The target is an AbiEi antitoxin C-terminal domain-containing protein from the Parcubacteria group, and the binder is a minibinder of 81 residues.

Target sequence: MVKKMNPLIVQQKLLESNVAIFSPREFQRIFSTSPLAVSKFIGRYTQKKFFLKLKNGLYCLASIKPSVFVVANKIYQPSYISLESALSFYNIIPEKTYSITSISSKATRSFMAMDQDFSYNKIKKKLFTGYCLIEKNNEKFLIAEPEKALMDYLYYLSRKKTELNDRLDVSHLIKKKIRQWQKLFNDSQIDNLVSKLYDDARAN

Starting binder sequence: DEVIIRISVPFGDEPASLEALRERLMQNTDASDVEVRVRPDGFDEDRTTLVVVFRFPDDLDDDEAAELVRLVRKAYEELQS

Structure prediction before any mutation:
């Protein structure tokens, strides 16, 4: 006799297992049940708003919302938080972002989940680097290091895919790292933007 | 109450003294404990992973976590020979 699943037992097990975001396959593994039973349970309790659907095949508990950066890392892989979202995280720009912005080595795409826009912006594979892993509060996410977040942003600015933020604060960035990234990007338009940013910082 | 930062660095660019890095980070934060380790990057023999574990009595918000990343990177760069 297959053990009955109910929402309270499921919630307790997911919390005990530290599973914030799950696929139907992961759910099947955790509860040792059939694919059909998983599909019906997830479908029913998503309709009842016990689960939130993040995308096809990806869900979380509605009562315990994971960090938007953790969600961003799970929706479209491989990816790391970068661009305006990372710049905001490091206080390099003062604005909070409305979209959660990521870099990916795969095709540029966007998703809507939890009333939040998630964008994924393609970069060449050799430039898909310069991120770190932060783990806190039992959640972990990949985010560009501060200098790389700026370089990713300048890459997209130079291609006219975003707008210049005139409140960029480069004062706490490590210039040696910026120069190292400039060599890897090897792009004179980016180099000119870096020069302008540091000239403006010196003048003010 | 635990924040873990993992940074991939080029092989051979590790700090000469992990204890010096640990002490620098203890001095510049309110952490009750800091651990510093270096591990192979797994698939890329030209890279290693610097693992820093901070322990605090209280939970940290995102601004505090962002500052820890900056401090780790600053201390790392200052201790490279």
């Amino acid at each position: 006799m297959v053990k009955k699943m109910n929402p309270l037992i499921v919630q307790q097990k997911l919390l005990e297992s530290n599973v914030a975001i799950f696929s139907p396959r992961e759910f099947q593994r955790i509860f040792s049940t059939s694919p059909l039973a998983v599909s019906k349970f997830i479908g029913r309790y998503t309709q009842k708003k016990f689960f939130l659907k993040l995308k096809n095949g990806l869900y979380c508990l509605a009562s315990i919302k994971p960090s938007v950066f953790v969600v961003a890392n799970k929706i479209y892989q491989p990816s790391y938080i970068s661009l305006e979202s990372a710049l905001s995280f490091y206080n390099i720009i003062p604005e909070k972002t409305y979209s959660i912005t990521s870099i990916s080595s795969k095709a540029t795409r966007s998703f809507m989940a939890m009333d939040q826009d998630f964008s994924y912006n393609k970069i060449k594979k050799k430039l898909f680097t310069g991120y770190c892993l932060i783990e806190k509060n039992n959640e972990k996410f990949l985010i560009a290091e501060p200098e790389k977040a700026l370089m990713d942003y300048l890459y997209y600015l130079s291609r006219k895919k975003t707008e210049l933020n005139d409140r960029l604060d480069v004062s706490h960035l490590i210039k040696k790292k910026i120069r190292q990234w400039q060599k890897l990007f090897n792009d004179s338009q980016i180099d000119n933007l870096v020069s302008k940013l540091y000239d403006d910082a010196r003048a003010n | 109450d635990e924040v873990i930062i993992r940074i991939s660095v080029p092989f051979g660019d590790e700090p000469a003294s992990l204890e010096a890095l640990r002490e620098r980070l203890m001095q510049n934060t309110d952490a009750s404990d800091v651990e510093v380790r270096v591990r192979p990057d797994g698939f890329d023999e030209d890279r290693t992973t610097l693992v820093v574990v901070f322990r605090f009595p209280d939970d940290l918000d995102d601004d505090e976590a962002a500052e820890l990343v900056r401090l780790v990177r600053k201390a790392y760069e200052e201790l490279q020979s």

Every structure and outcome described here is computed, by predicting the complex and scoring its binding interface, and none is measured.

What happens if E2, in the loop just ahead of the binder's first strand, becomes proline? With E2P, predicted binding is weaker, so the starting design remains the best design so far. E2 makes only light contact with the target's E135, K136 and N137. The proline version does not settle into a pose that can be trusted, so its new contacts can't be read. One possible reason is that proline is rigid and gives up the negative charge that E2 holds near K136.

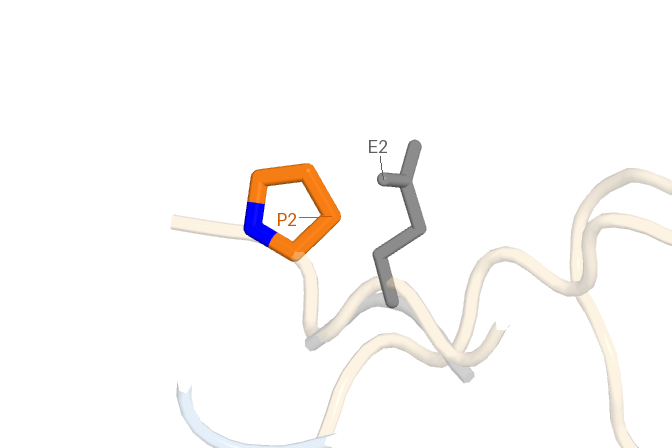
Close-up of E2P laid onto the earlier design's pose, with the old side chain gray and the new one orange; no target residue, which would be blue, is close enough to be drawn. These views use one predicted model apiece and draw its polar contacts as dashes; a bond that most other predictions lack is treated as absent in the text.

Now take V53, on the binder's third strand, and swap it for threonine: does a residue away from the interface matter? V53T is a better predicted binder, and the edit is carried forward. Yet neither V53 nor T53 keeps any lasting contact with the target, and no other contact changes. The contacts therefore don't explain the gain; an effect within the binder itself is possible, but nothing here shows one.

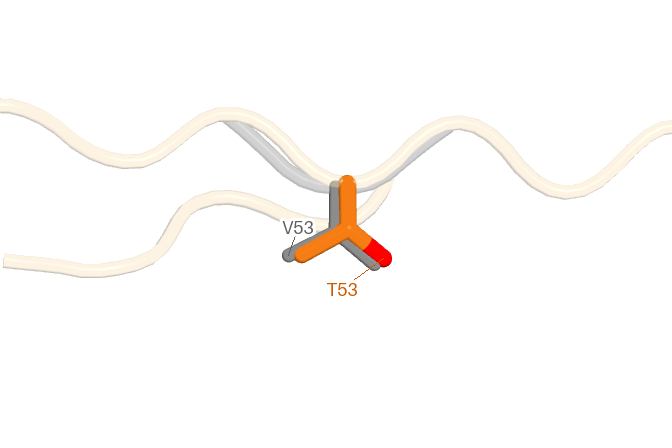
Close-up of V53T, with no target residue close enough to be drawn.

How much does a single charge count at E77, near the end of the binder's second helix? The edit E77Q keeps the side chain's size but removes its charge. The predicted effect is strongly negative, and the edit is dropped. E77 forms a salt bridge with the target's K176 and also rests against I174 and K177. Q77 keeps only the contact with I174. The likely reason is charge: neutral glutamine can't form a salt bridge with lysine.

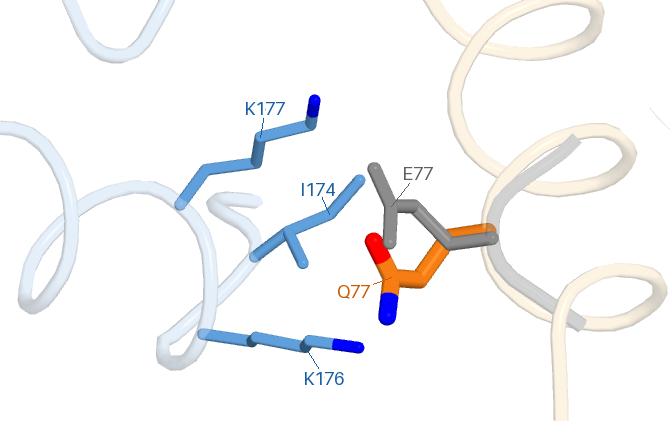
Close-up of E77Q, with the target's I174, K176 and K177 drawn.

V3 opens the binder's first strand, its side chain lying against the target's K136. Would threonine, similar in size but more polar, do as well there? V3T is predicted to improve binding by a large margin, and it joins V53T in the best design so far. T3 itself makes only slight contact with K136 and N137, but the whole pose shifts. The backbone of R6 now bonds with that of E135 instead of L133, S8 takes over the backbone bond with L133, and I4 loses its pairing with E135. Threonine's polarity may suit this polar, charged edge better than valine, though the gain could equally come through the shift.

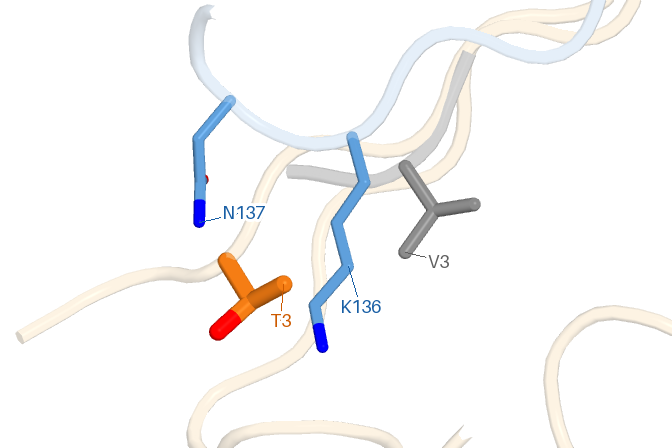
Close-up of V3T, the old binder laid onto the new pose, with the target's K136 and N137 drawn.

Can reversing a charge help on the second helix, where K74 lies close to the target's I174? Here the edit is K74E, and predicted affinity decreases, so K74 stays. K74 has only a faint contact with I174, and E74 has none that lasts. Elsewhere, F43 loses its contacts with C132 and L133, and E77 no longer rests on I174. With lysines K176 and K177 nearby on the target, a new negative charge might look welcome. The contacts don't show why it isn't.

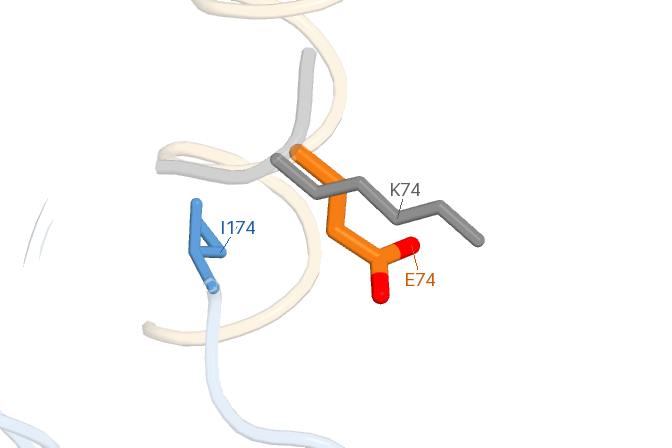
Close-up of K74E, with the target's I174 drawn.

S8 sits on the first strand, where its backbone bonds with the backbone of L133. What if its small side chain becomes a long, positively charged one? S8R is a much poorer predicted binder, and the edit is set aside. The backbone bond survives, and R8 also lies against L133. But R6 loses its packing against E135, and F43 loses its contacts with Y131 and C132. A plausible reason is bulk: a large, charged side chain beside a greasy leucine may disturb its neighbors.

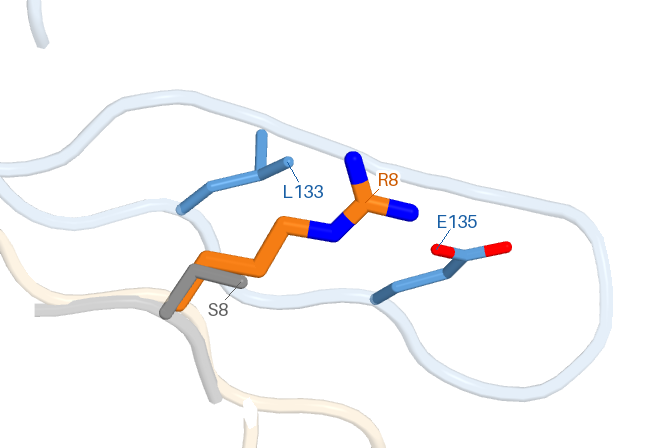
Close-up of S8R, with the target's L133 and E135 drawn.

V69, on the second helix, nestles against the target's Y90 and I134. Does leucine, also greasy but slightly larger, fill the site better? V69L is predicted to impair binding, and valine is kept. L69 still touches Y90 but trades I134 for C132. I4 gains a backbone hydrogen bond to N137, while D44 loses its hydrogen bond to T129, R73 its contact with E145, and E77 its salt bridge with K176. The extra size may simply fit less well here.

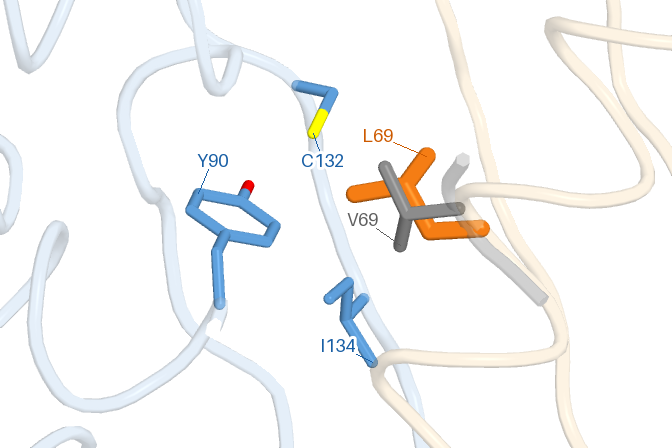
Close-up of V69L, with the target's Y90, C132 and I134 drawn.

Back at S8, what if the side chain is taken away altogether, with glycine? For S8G, predicted binding is about unchanged, so the best design so far stands. G8 keeps the backbone bond with L133, I7 gains contact with I134, and R47 gains a hydrogen bond to the backbone of Y131. Against that, R6 loses its packing on E135, F43 its contact with C132, and D44 its hydrogen bond to T129. The serine side chain probably adds little of its own, since the backbone does the bonding.

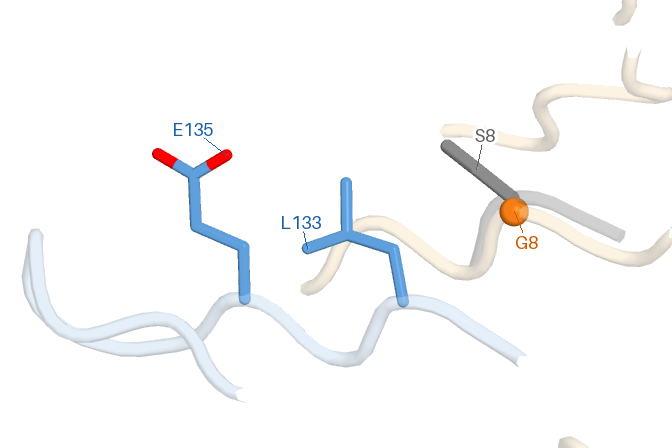
Close-up of S8G, with the target's L133 and E135 drawn.

D44, in a loop of the binder, makes a hydrogen bond to the target's T129. Could a large aromatic side chain use this spot instead? D44Y leaves the predicted affinity roughly where it was, and the edit is not adopted. Y44 gives up T129 but forms hydrogen bonds to the backbone of G130 and Y131 and lies against Y131, while V9 loses its contact with C132. Tyrosine can both hydrogen-bond and pack, so the gains may roughly offset the losses.

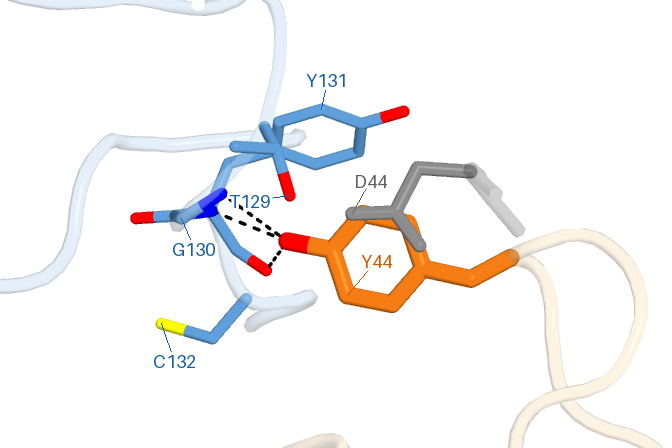
Close-up of D44Y, with the target's T129, G130, Y131 and C132 drawn.

The same kind of swap can be tried at D63, on the second helix, which hydrogen-bonds to the target's N91. Does tyrosine change the picture? With D63Y, the predicted effect is close to nil, and D63 is retained. Y63 rests against N91 rather than hydrogen-bonding to it. One kind of contact with the same polar residue seems to stand in for the other.

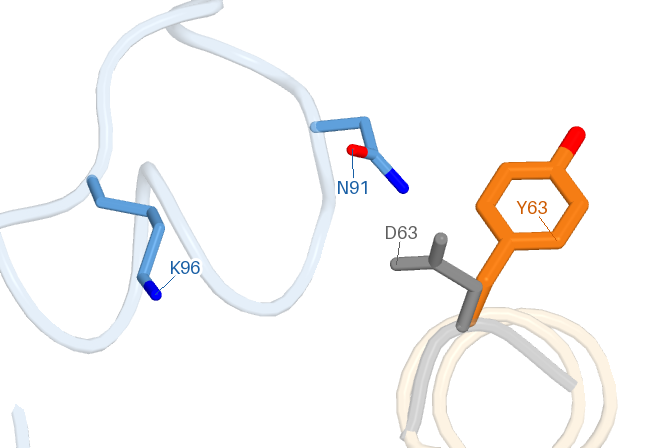
Close-up of D63Y, with the target's N91 and K96 drawn.

What does F43 contribute from its loop? Cutting it back to alanine, F43A, is a direct way to ask. Predicted binding is weaker, and the phenylalanine stays. F43 spreads over Y131, C132 and L133, and its backbone hydrogen-bonds to Y131. A43 keeps no lasting contact, and D44 loses its hydrogen bond to T129 as well. Alanine is probably too small to replace the greasy surface that the aromatic ring offers.

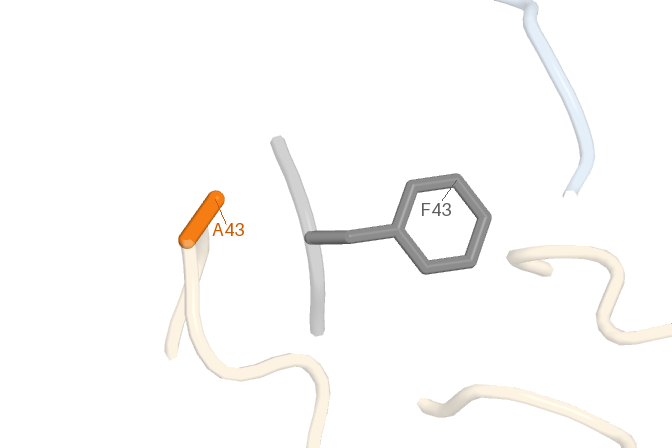
Close-up of F43A, the old binder laid onto the new pose, with no target residue close enough to be drawn.

V9, near the end of the first strand, touches the target's C132. Might a tyrosine reach further? V9Y is a poorer predicted binder, so V9 is kept. Y9 does gain something, a hydrogen bond to K177, but it leaves C132, and F43 loses its packing on Y131, C132 and L133. The larger ring may be crowding F43 out, and one new hydrogen bond doesn't make up for that.

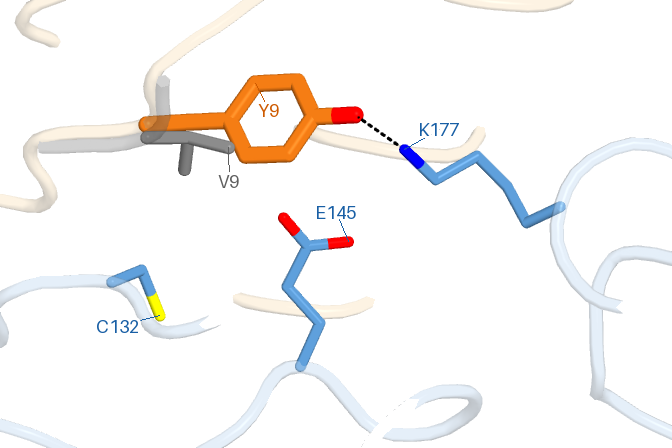
Close-up of V9Y, with the target's C132, E145 and K177 drawn.

At V69, leucine tests size. What about threonine, which is close to valine in size but more polar? V69T sharply lowers the predicted affinity, and the edit is rejected. V69 rests on Y90 and I134, whereas the threonine version gives no pose firm enough to read contacts from. The likely reason is polarity, since a hydroxyl group is a poor match for a greasy contact with I134.

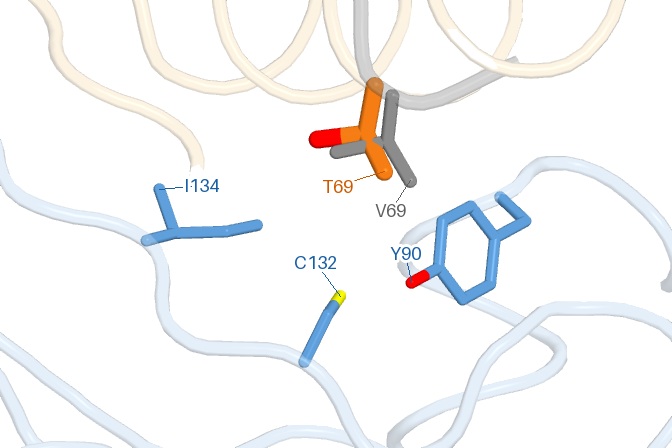
Close-up of V69T, with the target's Y90, C132 and I134 drawn.

Does the answer at E77 depend on the rest of the design? This round repeats E77Q, now with V3T and V53T both in place. Once more, binding is predicted to be far weaker, and the glutamate stays. E77 has its salt bridge with K176 and its contact with I174; Q77 only grazes both residues. F43 also loses C132 and L133, and D44 loses T129. The lost charge is again the simplest explanation, now seen in two versions of the binder.

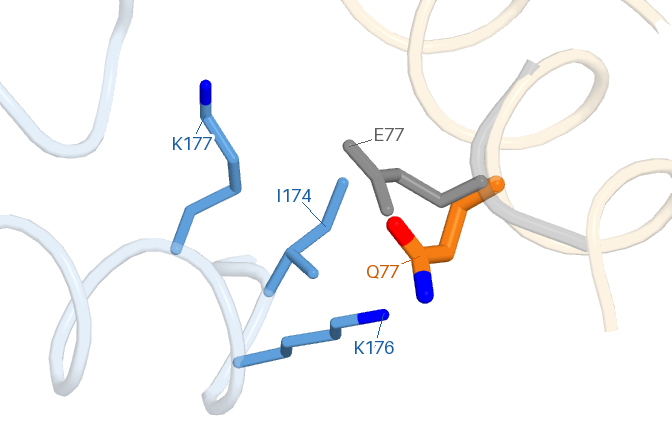
Close-up of E77Q in the later design, with the target's I174, K176 and K177 drawn.

I7, on the first strand, has only a slight contact with the target's L133. Would tryptophan, the largest side chain, find more to hold? I7W makes little difference to predicted binding, and the best design so far is unchanged. W7 lies against C132, but the pose shifts. I4 regains its backbone bond with E135 and R6 returns to L133, the pairing seen in the starting design, so R6 loses its bond, packing and salt bridge with E135. The new aromatic contact may be paid for by those losses.

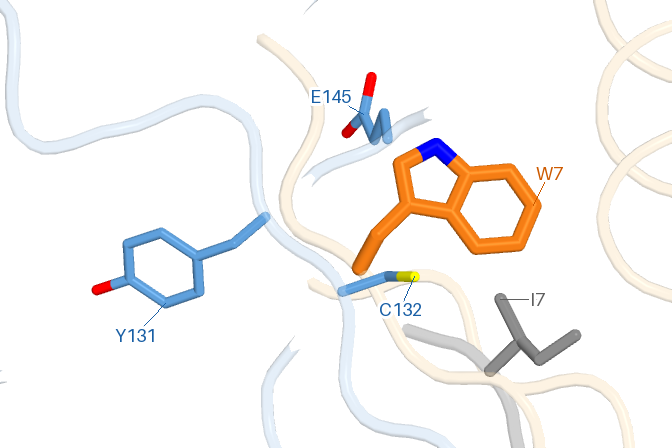
Close-up of I7W, the old binder laid onto the new pose, with the target's Y131, C132 and E145 drawn.

R73, on the second helix, forms salt bridges with the target's E145 and E147 and touches P146 and I174, but its positive charge also lies near that of K177. What if it becomes isoleucine? R73I is a better predicted binder, and it is carried forward. The salt bridges go, yet I73 still rests against E145 and now K177. E77 gains contact and a salt bridge with K177 while leaving I174, and R47 replaces D44 as the hydrogen-bonding partner of T129. Removing a positive charge beside K177 may ease repulsion and leave that lysine to E77.

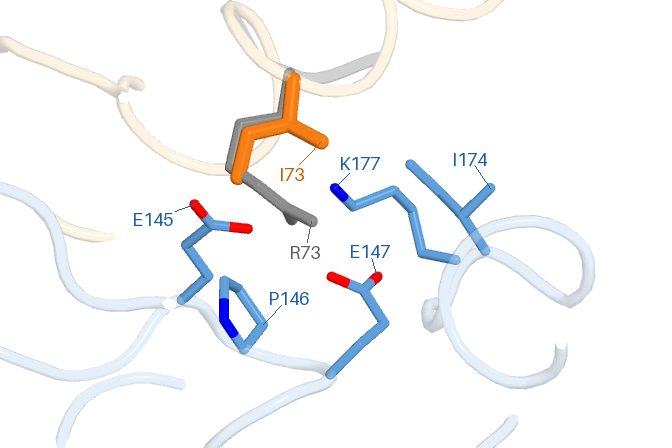
Close-up of R73I, with the target's E145, P146, E147, I174 and K177 drawn.

The best design overall therefore carries three edits, V53T, V3T and R73I, and is predicted to bind far better than the starting design.

Final binder sequence: DETIIRISVPFGDEPASLEALRERLMQNTDASDVEVRVRPDGFDEDRTTLVVTFRFPDDLDDDEAAELVRLVIKAYEELQS

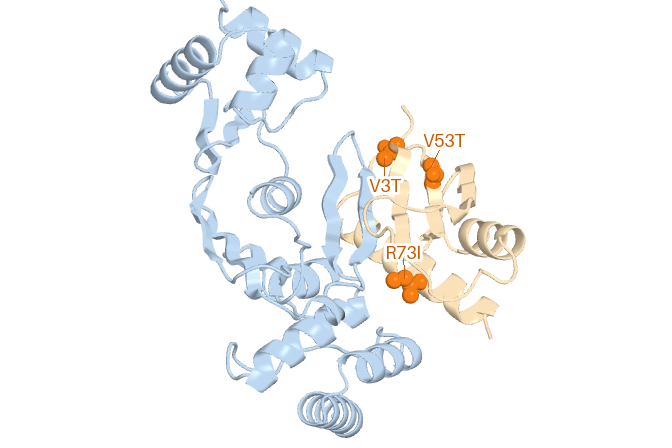
The whole final complex, with the target pale blue, the binder pale orange, and the side chains that differ from the start shown as orange spheres.

What, then, does this target want from a binder? The predictions favor a first strand that pairs with the target's strand through its backbone, R6 with E135 and S8 with L133. Position 3 favors polar threonine over valine. Position 8 tolerates serine or glycine but not a long, charged arginine, and position 9 favors valine over bulky tyrosine.

Around Y131 and L133, the target favors a large greasy side chain such as F43; alanine is too little. On the second helix, position 69 calls for a greasy side chain of valine's size, facing Y90 and I134. Leucine is predicted to be worse there, and polar threonine much worse.

The clearest charge lesson concerns K176 and K177. They favor a true negative charge at position 77, and neutral glutamine fails in both designs tried. Nearby, isoleucine at position 73 is favored over arginine, even at the cost of two salt bridges. Negative charge is not welcome everywhere, though: glutamate at position 74 is predicted to do harm, for reasons the contacts leave open.

Positions 7, 44 and 63 look forgiving, as large aromatic residues there change little. Proline at position 2 is best avoided. Threonine at position 53 is favored without touching the target, a reminder that contacts alone don't account for every predicted gain.